Designing an antibody against a Shouchella glutaredoxin domain

The surface covered by this antibody Fv is made of helices and neighbouring loops, where prolines and other hydrophobic side chains lie among positive charges. It belongs to a glutaredoxin domain-containing protein from Shouchella. All structures and outcomes here are computed, and no affinity is measured.

Target: MSIDVFTKYGCPPCKLLKMWLNKNGIAYNEKPLEIEKNMNEFIERKGSGYPLIVIKEADEEKVFLGNTPKLKKYLREKYTSK

Starting antibody: VH: QVQLQQSGAELVKPGASVKLSCKASGYTFTNSDMYWVKQRPGQGLEWIGEIDDVNGYKNFNEKFKSKATLTVDKSSSTAYMQLSSLTSEDSAVYYCTRISDDIYWGQGTLVTVSA VL: DIQMTQSPASLSVSVGETVTITCRASENIYGNLAWYQQKQGKSPQLLVYAADVLADGVPSRFSGSGSGTQYSLKINSLQSEDFGSYYCQHFYYHPLTFGGGTKLEIK

In silico complex, binder last:
């Protein structure tokens, strides 16, 4: 399972999400939109806001918009079931 | 462990300026923001603004935009807030804060504006 | 700006009681909210972040809940060290405003 987090400088929900991920030992790849490669990928995914969270597992991909309770529930279930 | 050490208490005259410091230790100034918060005696907390130490990005509460100037010195791991044109309304404790694996707070700097 | 309305402003309670403090945001903040405790003469300390995540070292008698515009901090079986002031703060968009605070006093 890989987790990509598209972020923007000064984004408060992004900061809380990263804090939560770090505290729970959940590895992720931060993709700041200020970097052209990340912005290009974000646009190709038709991203509409940030943080944008892309979770890849086997042949499946799940996308979440925002630091939300739904995202936390999903990640808790994945980490506790293992 | 992250620590935020703030400068000492200030007693200043109305109309003057003061520059407060917040020295960080236990981390490198990278991908971090320093937030500043005001607390008047017996009152609640007010968010003043933030500065990102990597790109100099700043955001302010509009109330404080003309009052406070935020800067960083990466070589000393120190953030600064200058308060200008001081009045009695500026008498308060000022905190610096930082978000990383926790939300860290400095010990506060008391500013007293007295004629 | 997002307004944070915190209630009650003050509360007199006895050790052993359970208290609930609430914050209402003027618009949806999607759980991007923290709770702080501030003891007399000290800096605020984080209790809860992201609405319901307990910070390290915080006793389990503290819990946060809520979604949308309504958030709560609950303290079960109040201890003598729990008296002080409590604040909420949102982290949705700038400015990152605080609630007005709740002073928790011993009865």
């Amino acid at each position: 399972m890989s987790i990509d987090v598209f972020t923007k400088y000064g984004c408060p929900p992004c900061k809380l999400l990263k804090m939560w991920l770090n505290k729970n030992g959940i590895a992720y790849n931060e993709k700041p939109l200020e970097i052209e490669k990340n912005m290009n990928e974000f646009i190709e995914r038709k991203g509409s806001g940030y943080p944008l969270i892309v979770i890849k597992e086997a042949d499946e991909e799940k996308v979440f918009l925002g630091n939300t309770p739904k995202l936390k529930k999903y990640l808790r279930e994945k980490y506790t079931s293992k | 462990q992250v620590q935020l050490q703030q400068s000492g208490a200030e007693l200043v005259k109305p109309g003057a300026s003061v520059k407060l410091s917040c020295k960080a230790s236990g981390y490198t100034f990278t991908n971090s923001d320093m937030y500043w918060v005001k607390q008047r005696p017996g009152q609640g907390l007010e968010w003043i603004g933030e500065i990102d130490d990597v790109n100099g990005y700043k955001n302010f509460n509009e109330k404080f935009k003309s009052k406070a100037t935020l800067t960083v010195d990466k070589s000393s791991s120190t953030a600064y807030m200058q308060l200008s044109s001081l009045t009695s309304e500026d008498s308060a404790v000022y905190y610096c804060t930082r978000i990383s694996d926790d939300i860290y707070w400095g010990q506060g700097t008391l500013v007293t504006v007295s004629a | 700006d997002i307004q944070m309305t915190q209630s009650p402003a003050s509360l007199s309670v006895s050790v052993g009681e359970t208290v609930t403090i609430t914050c209402r945001a003027s618009e949806n903040i999607y759980g991007n909210l923290a709770w702080y405790q501030q003891k007399q003469g000290k800096s605020p300390q984080l209790l809860v972040y992201a609405a319901d995540v307990l910070a390290d070292g915080v006793p389990s008698r503290f819990s946060g809940s809520g979604s949308g515009t309504q958030y709560s901090l609950k303290i079960n079986s109040l201890q003598s060290e729990d008296f002080g002031s409590y604040y909420c703060q949102h982290f949705y968009y700038h400015p990152l405003t605080f609630g007005g605070g709740t002073k928790l006093e011993i009865k």

The prefixes H: and L: mark the heavy and light chains, each numbered sequentially; unprefixed residues are the target's. Each mutant is made from and compared with the reference, the best design so far.

Changing Y to R at position H:35 and I to V at position H:103 is predicted to be very damaging. In the reference, H:Y35 of CDR-H1 hydrogen-bonds to K15, and H:I103 of CDR-H3 rests against M19. The mutant cannot be placed reliably. Arginine may repel the lysine, and valine offers less hydrophobic surface.

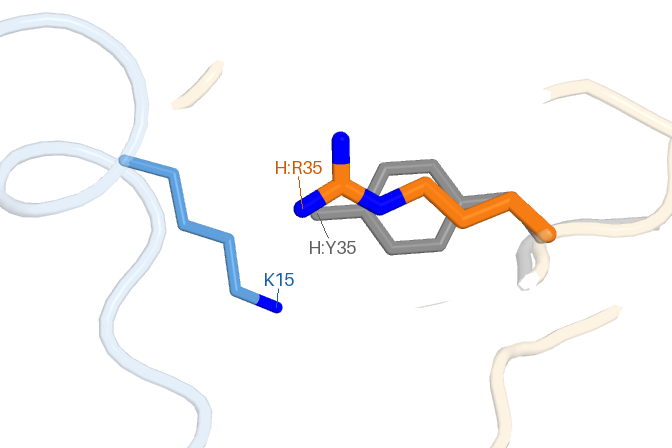
Y to R at position H:35, overlaid on the earlier pose, with the old side chain gray, the new orange and target K15 blue. Each close-up shows one of several predicted models, with close polar atoms joined by dashes; the discussion ignores those that don't recur across predictions.

With I to M at position H:99 and F to Y at position L:91, the mutant comes out far behind in the prediction. H:I99 of CDR-H3 grazes K15 and M19, while L:F91 of CDR-L3 lies against L16. No dependable pose emerges afterward; perhaps a longer side chain or an added hydroxyl fits poorly here.

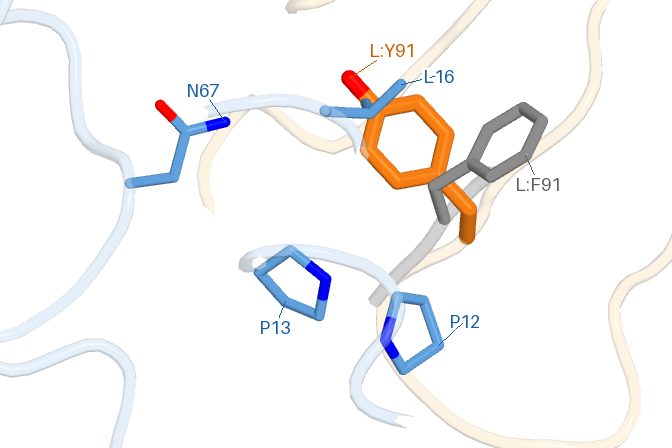
F to Y at position L:91, overlaid on the earlier pose, with P12, P13, L16 and N67.

Pairing Y to R at position H:35 with N to D at position L:32 is expected to reduce affinity sharply. L:N32 of CDR-L1 touches P13 and hydrogen-bonds to N67, and aspartate lacks its donor group. The new contacts are uncertain. Arginine near K15 is again suspect, though it is not tested alone.

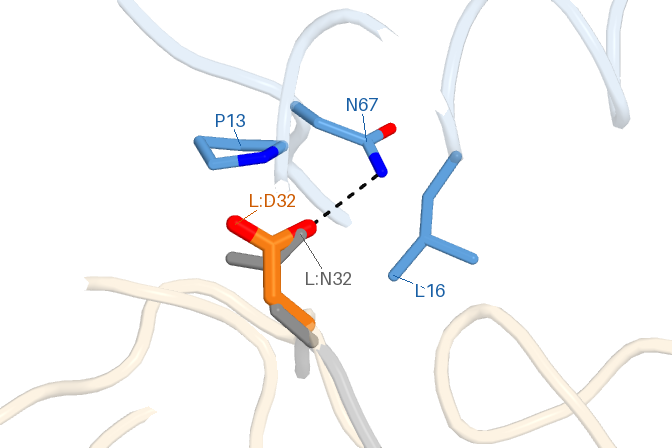
N to D at position L:32, with P13, L16 and N67.

The edit Y to F at position L:49 is predicted to be advantageous. Either ring at this framework position covers M19, W20 and K23, suggesting that the largely hydrophobic patch has no use for the hydroxyl. Elsewhere, L:Y30 meets T68 and L:N32 adds a hydrogen bond to the N67 backbone, while L:V53 leaves W20. This mutant becomes the reference.

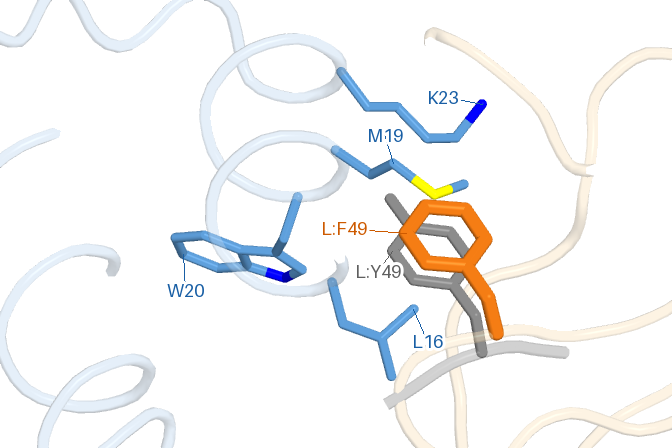
Y to F at position L:49, with L16, M19, W20 and K23.

Together, D to N at position H:33 and F to G at position L:49 put the design far behind in the prediction. Asparagine lacks the charge with which H:D33 of CDR-H1 forms a salt bridge to K15, and glycine removes the ring covering M19, W20 and K23. Either loss could explain why no reliable pose is found.

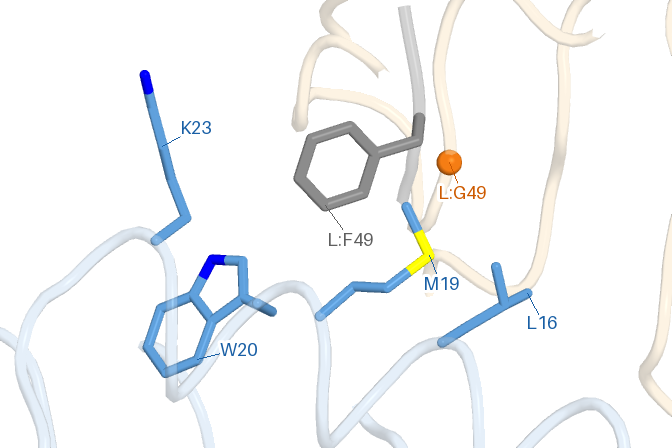
F to G at position L:49, with L16, M19, W20 and K23.

Combining N to T at position L:32 with D to E at position L:52 is expected to reduce affinity greatly. Threonine touches P13 and N67 but loses both hydrogen bonds to N67. Glutamate, in CDR-L2, keeps the salt bridge to R76, and H:D52 gains contact with Y9. The missing hydrogen bonds are a plausible cause, although the edits are not separated.

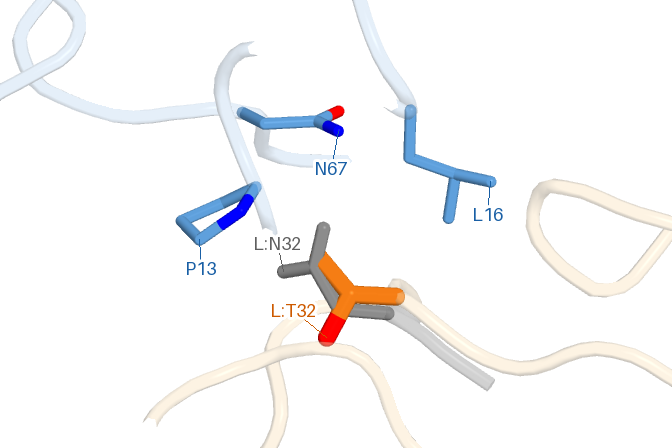
N to T at position L:32, with P13, L16 and N67.

For D to S at position H:102 with L to F at position L:96, the predicted damage is severe. H:D102 of CDR-H3 only brushes M19, whereas L:L96 of CDR-L3 sits against P12. A bulkier ring might crowd that proline, but there is no trustworthy pose in which to check.

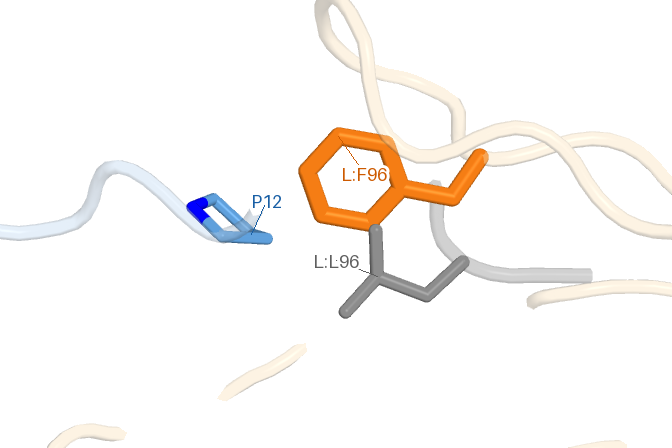
L to F at position L:96, with P12.

Changing D to E at position H:33 and Y to V at position H:35 is predicted to be tolerated, without gain. Glutamate keeps the K15 salt bridge and trades packing against K15 for a hydrogen bond to the G10 backbone, while H:N31 engages Y9. H:Y35 only grazes K15 in this reference, so valine's lack of contact may cost little. Neither edit is kept.

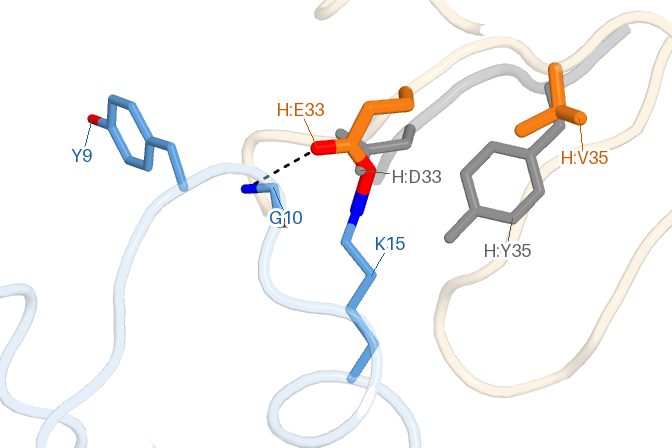
D to E at position H:33 and Y to V at position H:35, with Y9, G10 and K15.

The mutant with F to L at position L:49 comes out behind in the prediction. Leucine retains M19 and K23 and reaches L16, but loses W20, which L:V53 now touches. A broad aromatic ring seems to cover this patch better than a branched side chain.

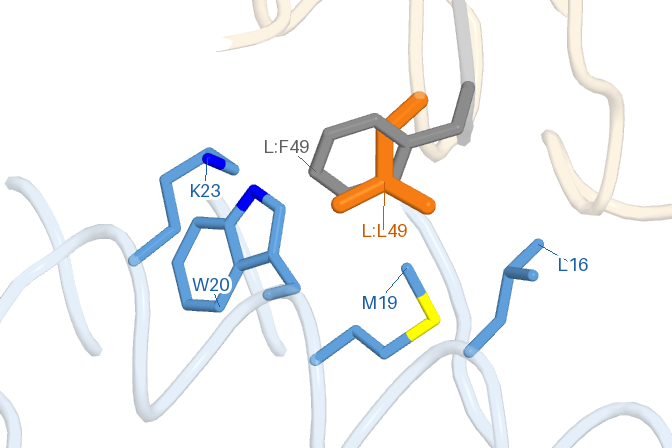
F to L at position L:49, with L16, M19, W20 and K23.

The edit Y to F at position H:57 leaves predicted affinity about the same. Both rings lie against Y9 from CDR-H2, so the hydroxyl appears dispensable. A new hydrogen bond between the L:L54 backbone and K23 brings no evident benefit, and the reference stands.

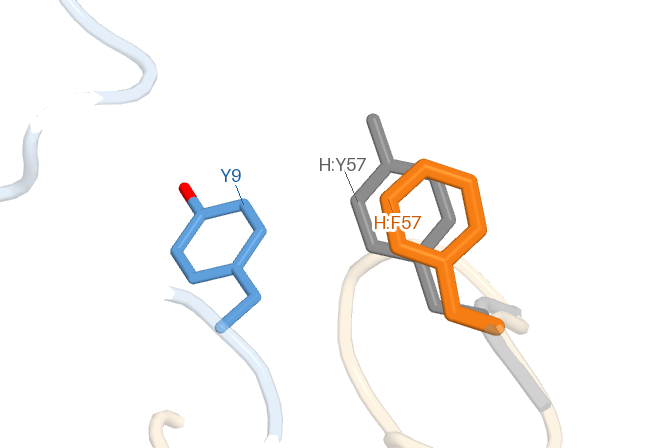
Y to F at position H:57, with Y9.

Changing G to D at position L:31 is expected to enhance affinity. The glycine in CDR-L1 has no steady contact, whereas aspartate meets P69, as L:Y30 now does too. An acid may also suit nearby K72, though no salt bridge appears in this model. The edit is carried forward.

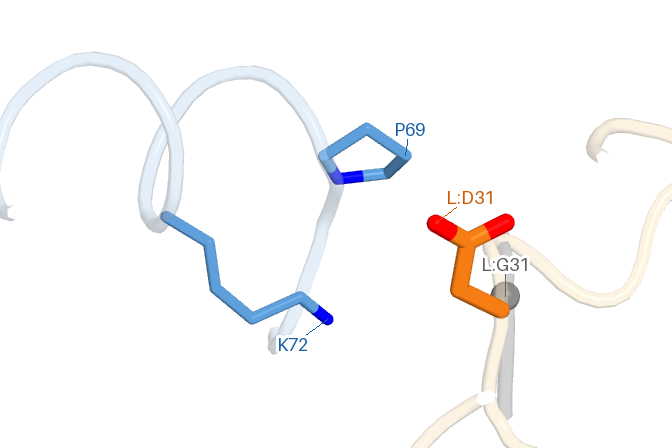
G to D at position L:31, with P69 and K72.

Going from D to L at position L:31 is predicted to be damaging. Leucine still touches P69, but L:Y30 loses that proline and L:N32 loses its hydrogen bond to the N67 backbone. Aspartate stays, apparently supporting the loop's contacts better than a larger, nonpolar residue.

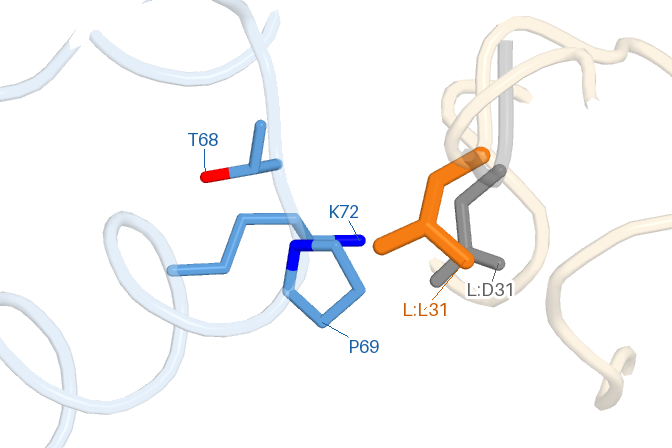
D to L at position L:31, with T68, P69 and K72.

With D to N at position H:52 and S to G at position H:100, the mutant comes out level in the prediction. Before and after, the former, in CDR-H2, skims Y9 and the latter, in CDR-H3, skims M19. Such marginal contacts probably contribute little, and neither edit is kept.

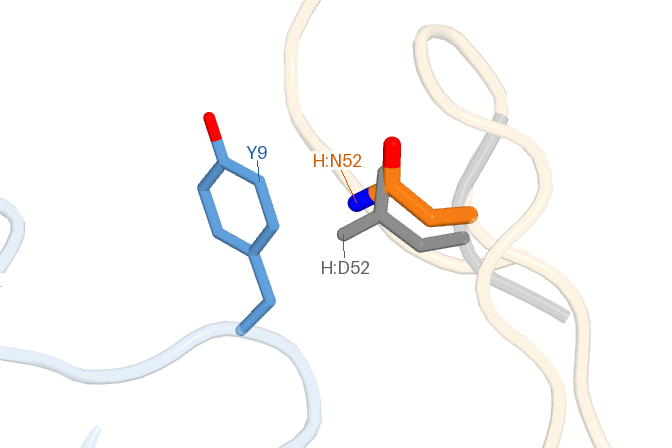
D to N at position H:52, with Y9.

Combining V to T at position L:53 with Y to L at position L:92 is expected to enhance affinity. In CDR-L2, valine touches K23; the similarly sized threonine also lies against W20 and hydrogen-bonds to it. Position L:92, in CDR-L3, only brushes P12 and P13 either way. K72 gains salt bridges with L:D31 and L:D52 and a hydrogen bond with the L:A50 backbone, while L:N32 leaves P13. The credit belongs to the pair, and both edits enter the reference.

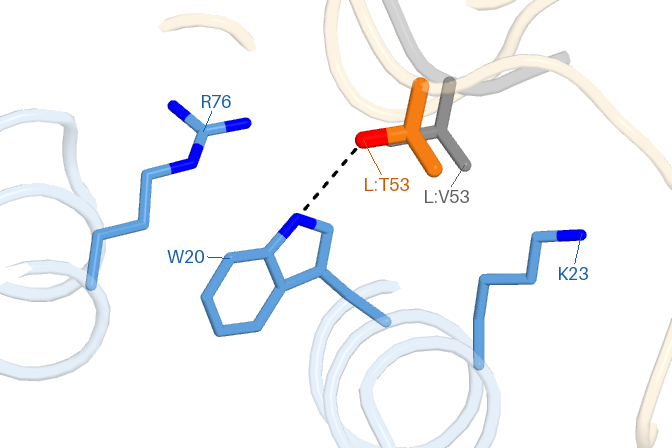
V to T at position L:53, with W20, K23 and R76.

The edit D to E at position L:56 is predicted to be neutral. Both acids form a salt bridge from CDR-L2 to K23, suggesting that either length serves, although L:T53 loses its contact with that lysine. Aspartate is retained.

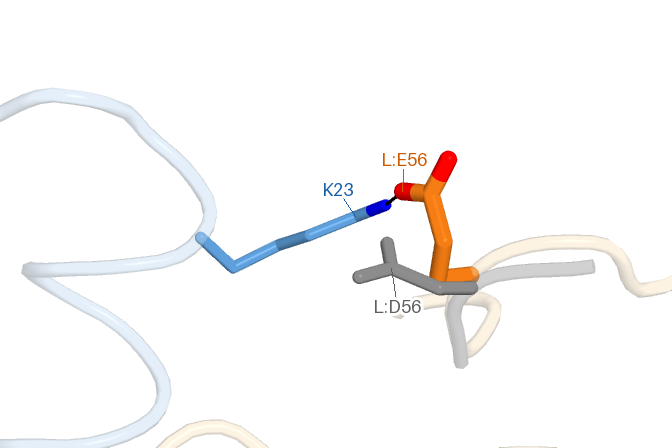
D to E at position L:56, with K23.

A mutant carrying N to E at position L:32 and F to L at position L:49 falls far behind in the prediction. In the reference, L:N32 touches L16 and hydrogen-bonds twice to N67, while L:F49 spans L16, M19, W20 and K23. The mutant's pose is unresolved. Leucine alone is unfavorable in an earlier reference, and glutamate may compound this by disrupting the bonds to N67.

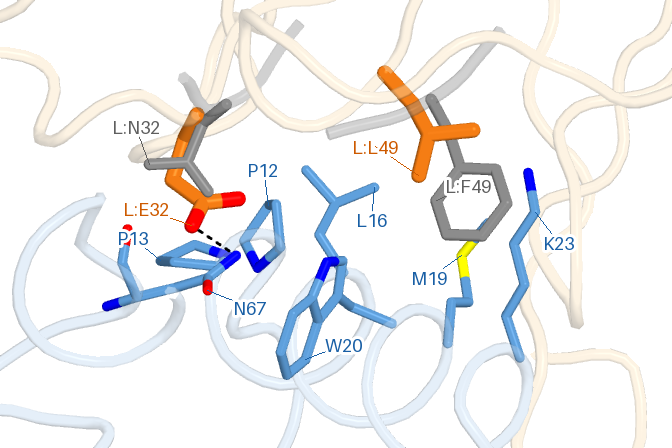
N to E at position L:32 and F to L at position L:49, with L16, M19, W20, K23 and N67.

Changing S to A at position H:100 is expected to leave affinity much as it is. Both residues scarcely reach M19, so the hydroxyl seems unimportant. The reference is unchanged.

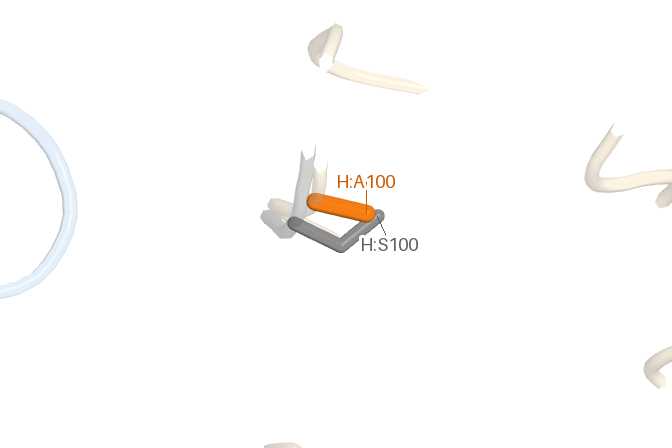
S to A at position H:100, with no target residue close enough to draw.

The edit H to L at position L:94 comes out even in the prediction. Either side chain rests on P12 from CDR-L3, suggesting that simple packing suffices. Histidine stays.

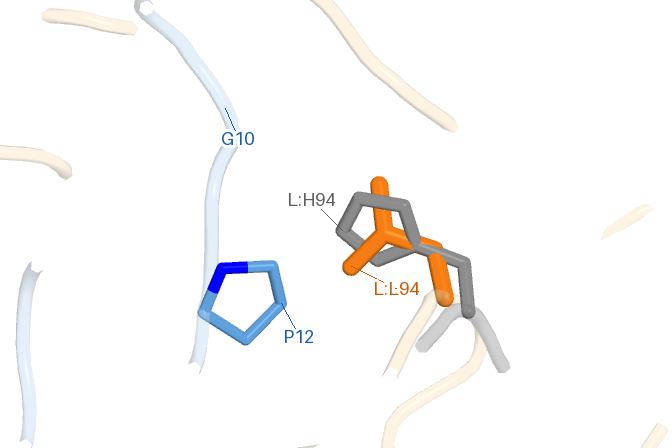
H to L at position L:94, with G10 and P12.

The best design carries Y to F at position L:49, G to D at position L:31, V to T at position L:53 and Y to L at position L:92. It comes out far ahead of the start in the prediction, with a confidently modelled interface.

Final antibody: VH: QVQLQQSGAELVKPGASVKLSCKASGYTFTNSDMYWVKQRPGQGLEWIGEIDDVNGYKNFNEKFKSKATLTVDKSSSTAYMQLSSLTSEDSAVYYCTRISDDIYWGQGTLVTVSA VL: DIQMTQSPASLSVSVGETVTITCRASENIYDNLAWYQQKQGKSPQLLVFAADTLADGVPSRFSGSGSGTQYSLKINSLQSEDFGSYYCQHFLYHPLTFGGGTKLEIK

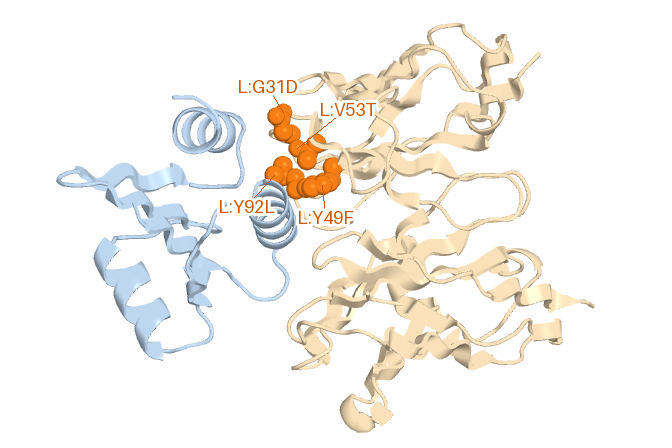
The final complex, with the target pale blue, the antibody pale orange and the changed side chains as orange spheres.

The predictions favor a hydrophobic centre bordered by acids. Phenylalanine at L:49 covers L16, M19, W20 and K23, supported by L:F91 on L16, H:I103 on M19 and L:L96 on P12. Acids at H:33, L:31, L:52 and L:56 meet the charges of K15, K23, K72 and R76. Small polar side chains supply hydrogen bonds, from L:N32 to N67 and from L:T53 to W20. Positions H:52, H:57, H:100 and L:94 accept the substitutions tried.

The predictions argue against tyrosine or a nonaromatic residue at L:49, and against leucine at L:31. On the less direct evidence of paired edits, they also discourage replacing L:N32, placing arginine near K15, neutralizing H:D33, and enlarging L:F91 or L:L96.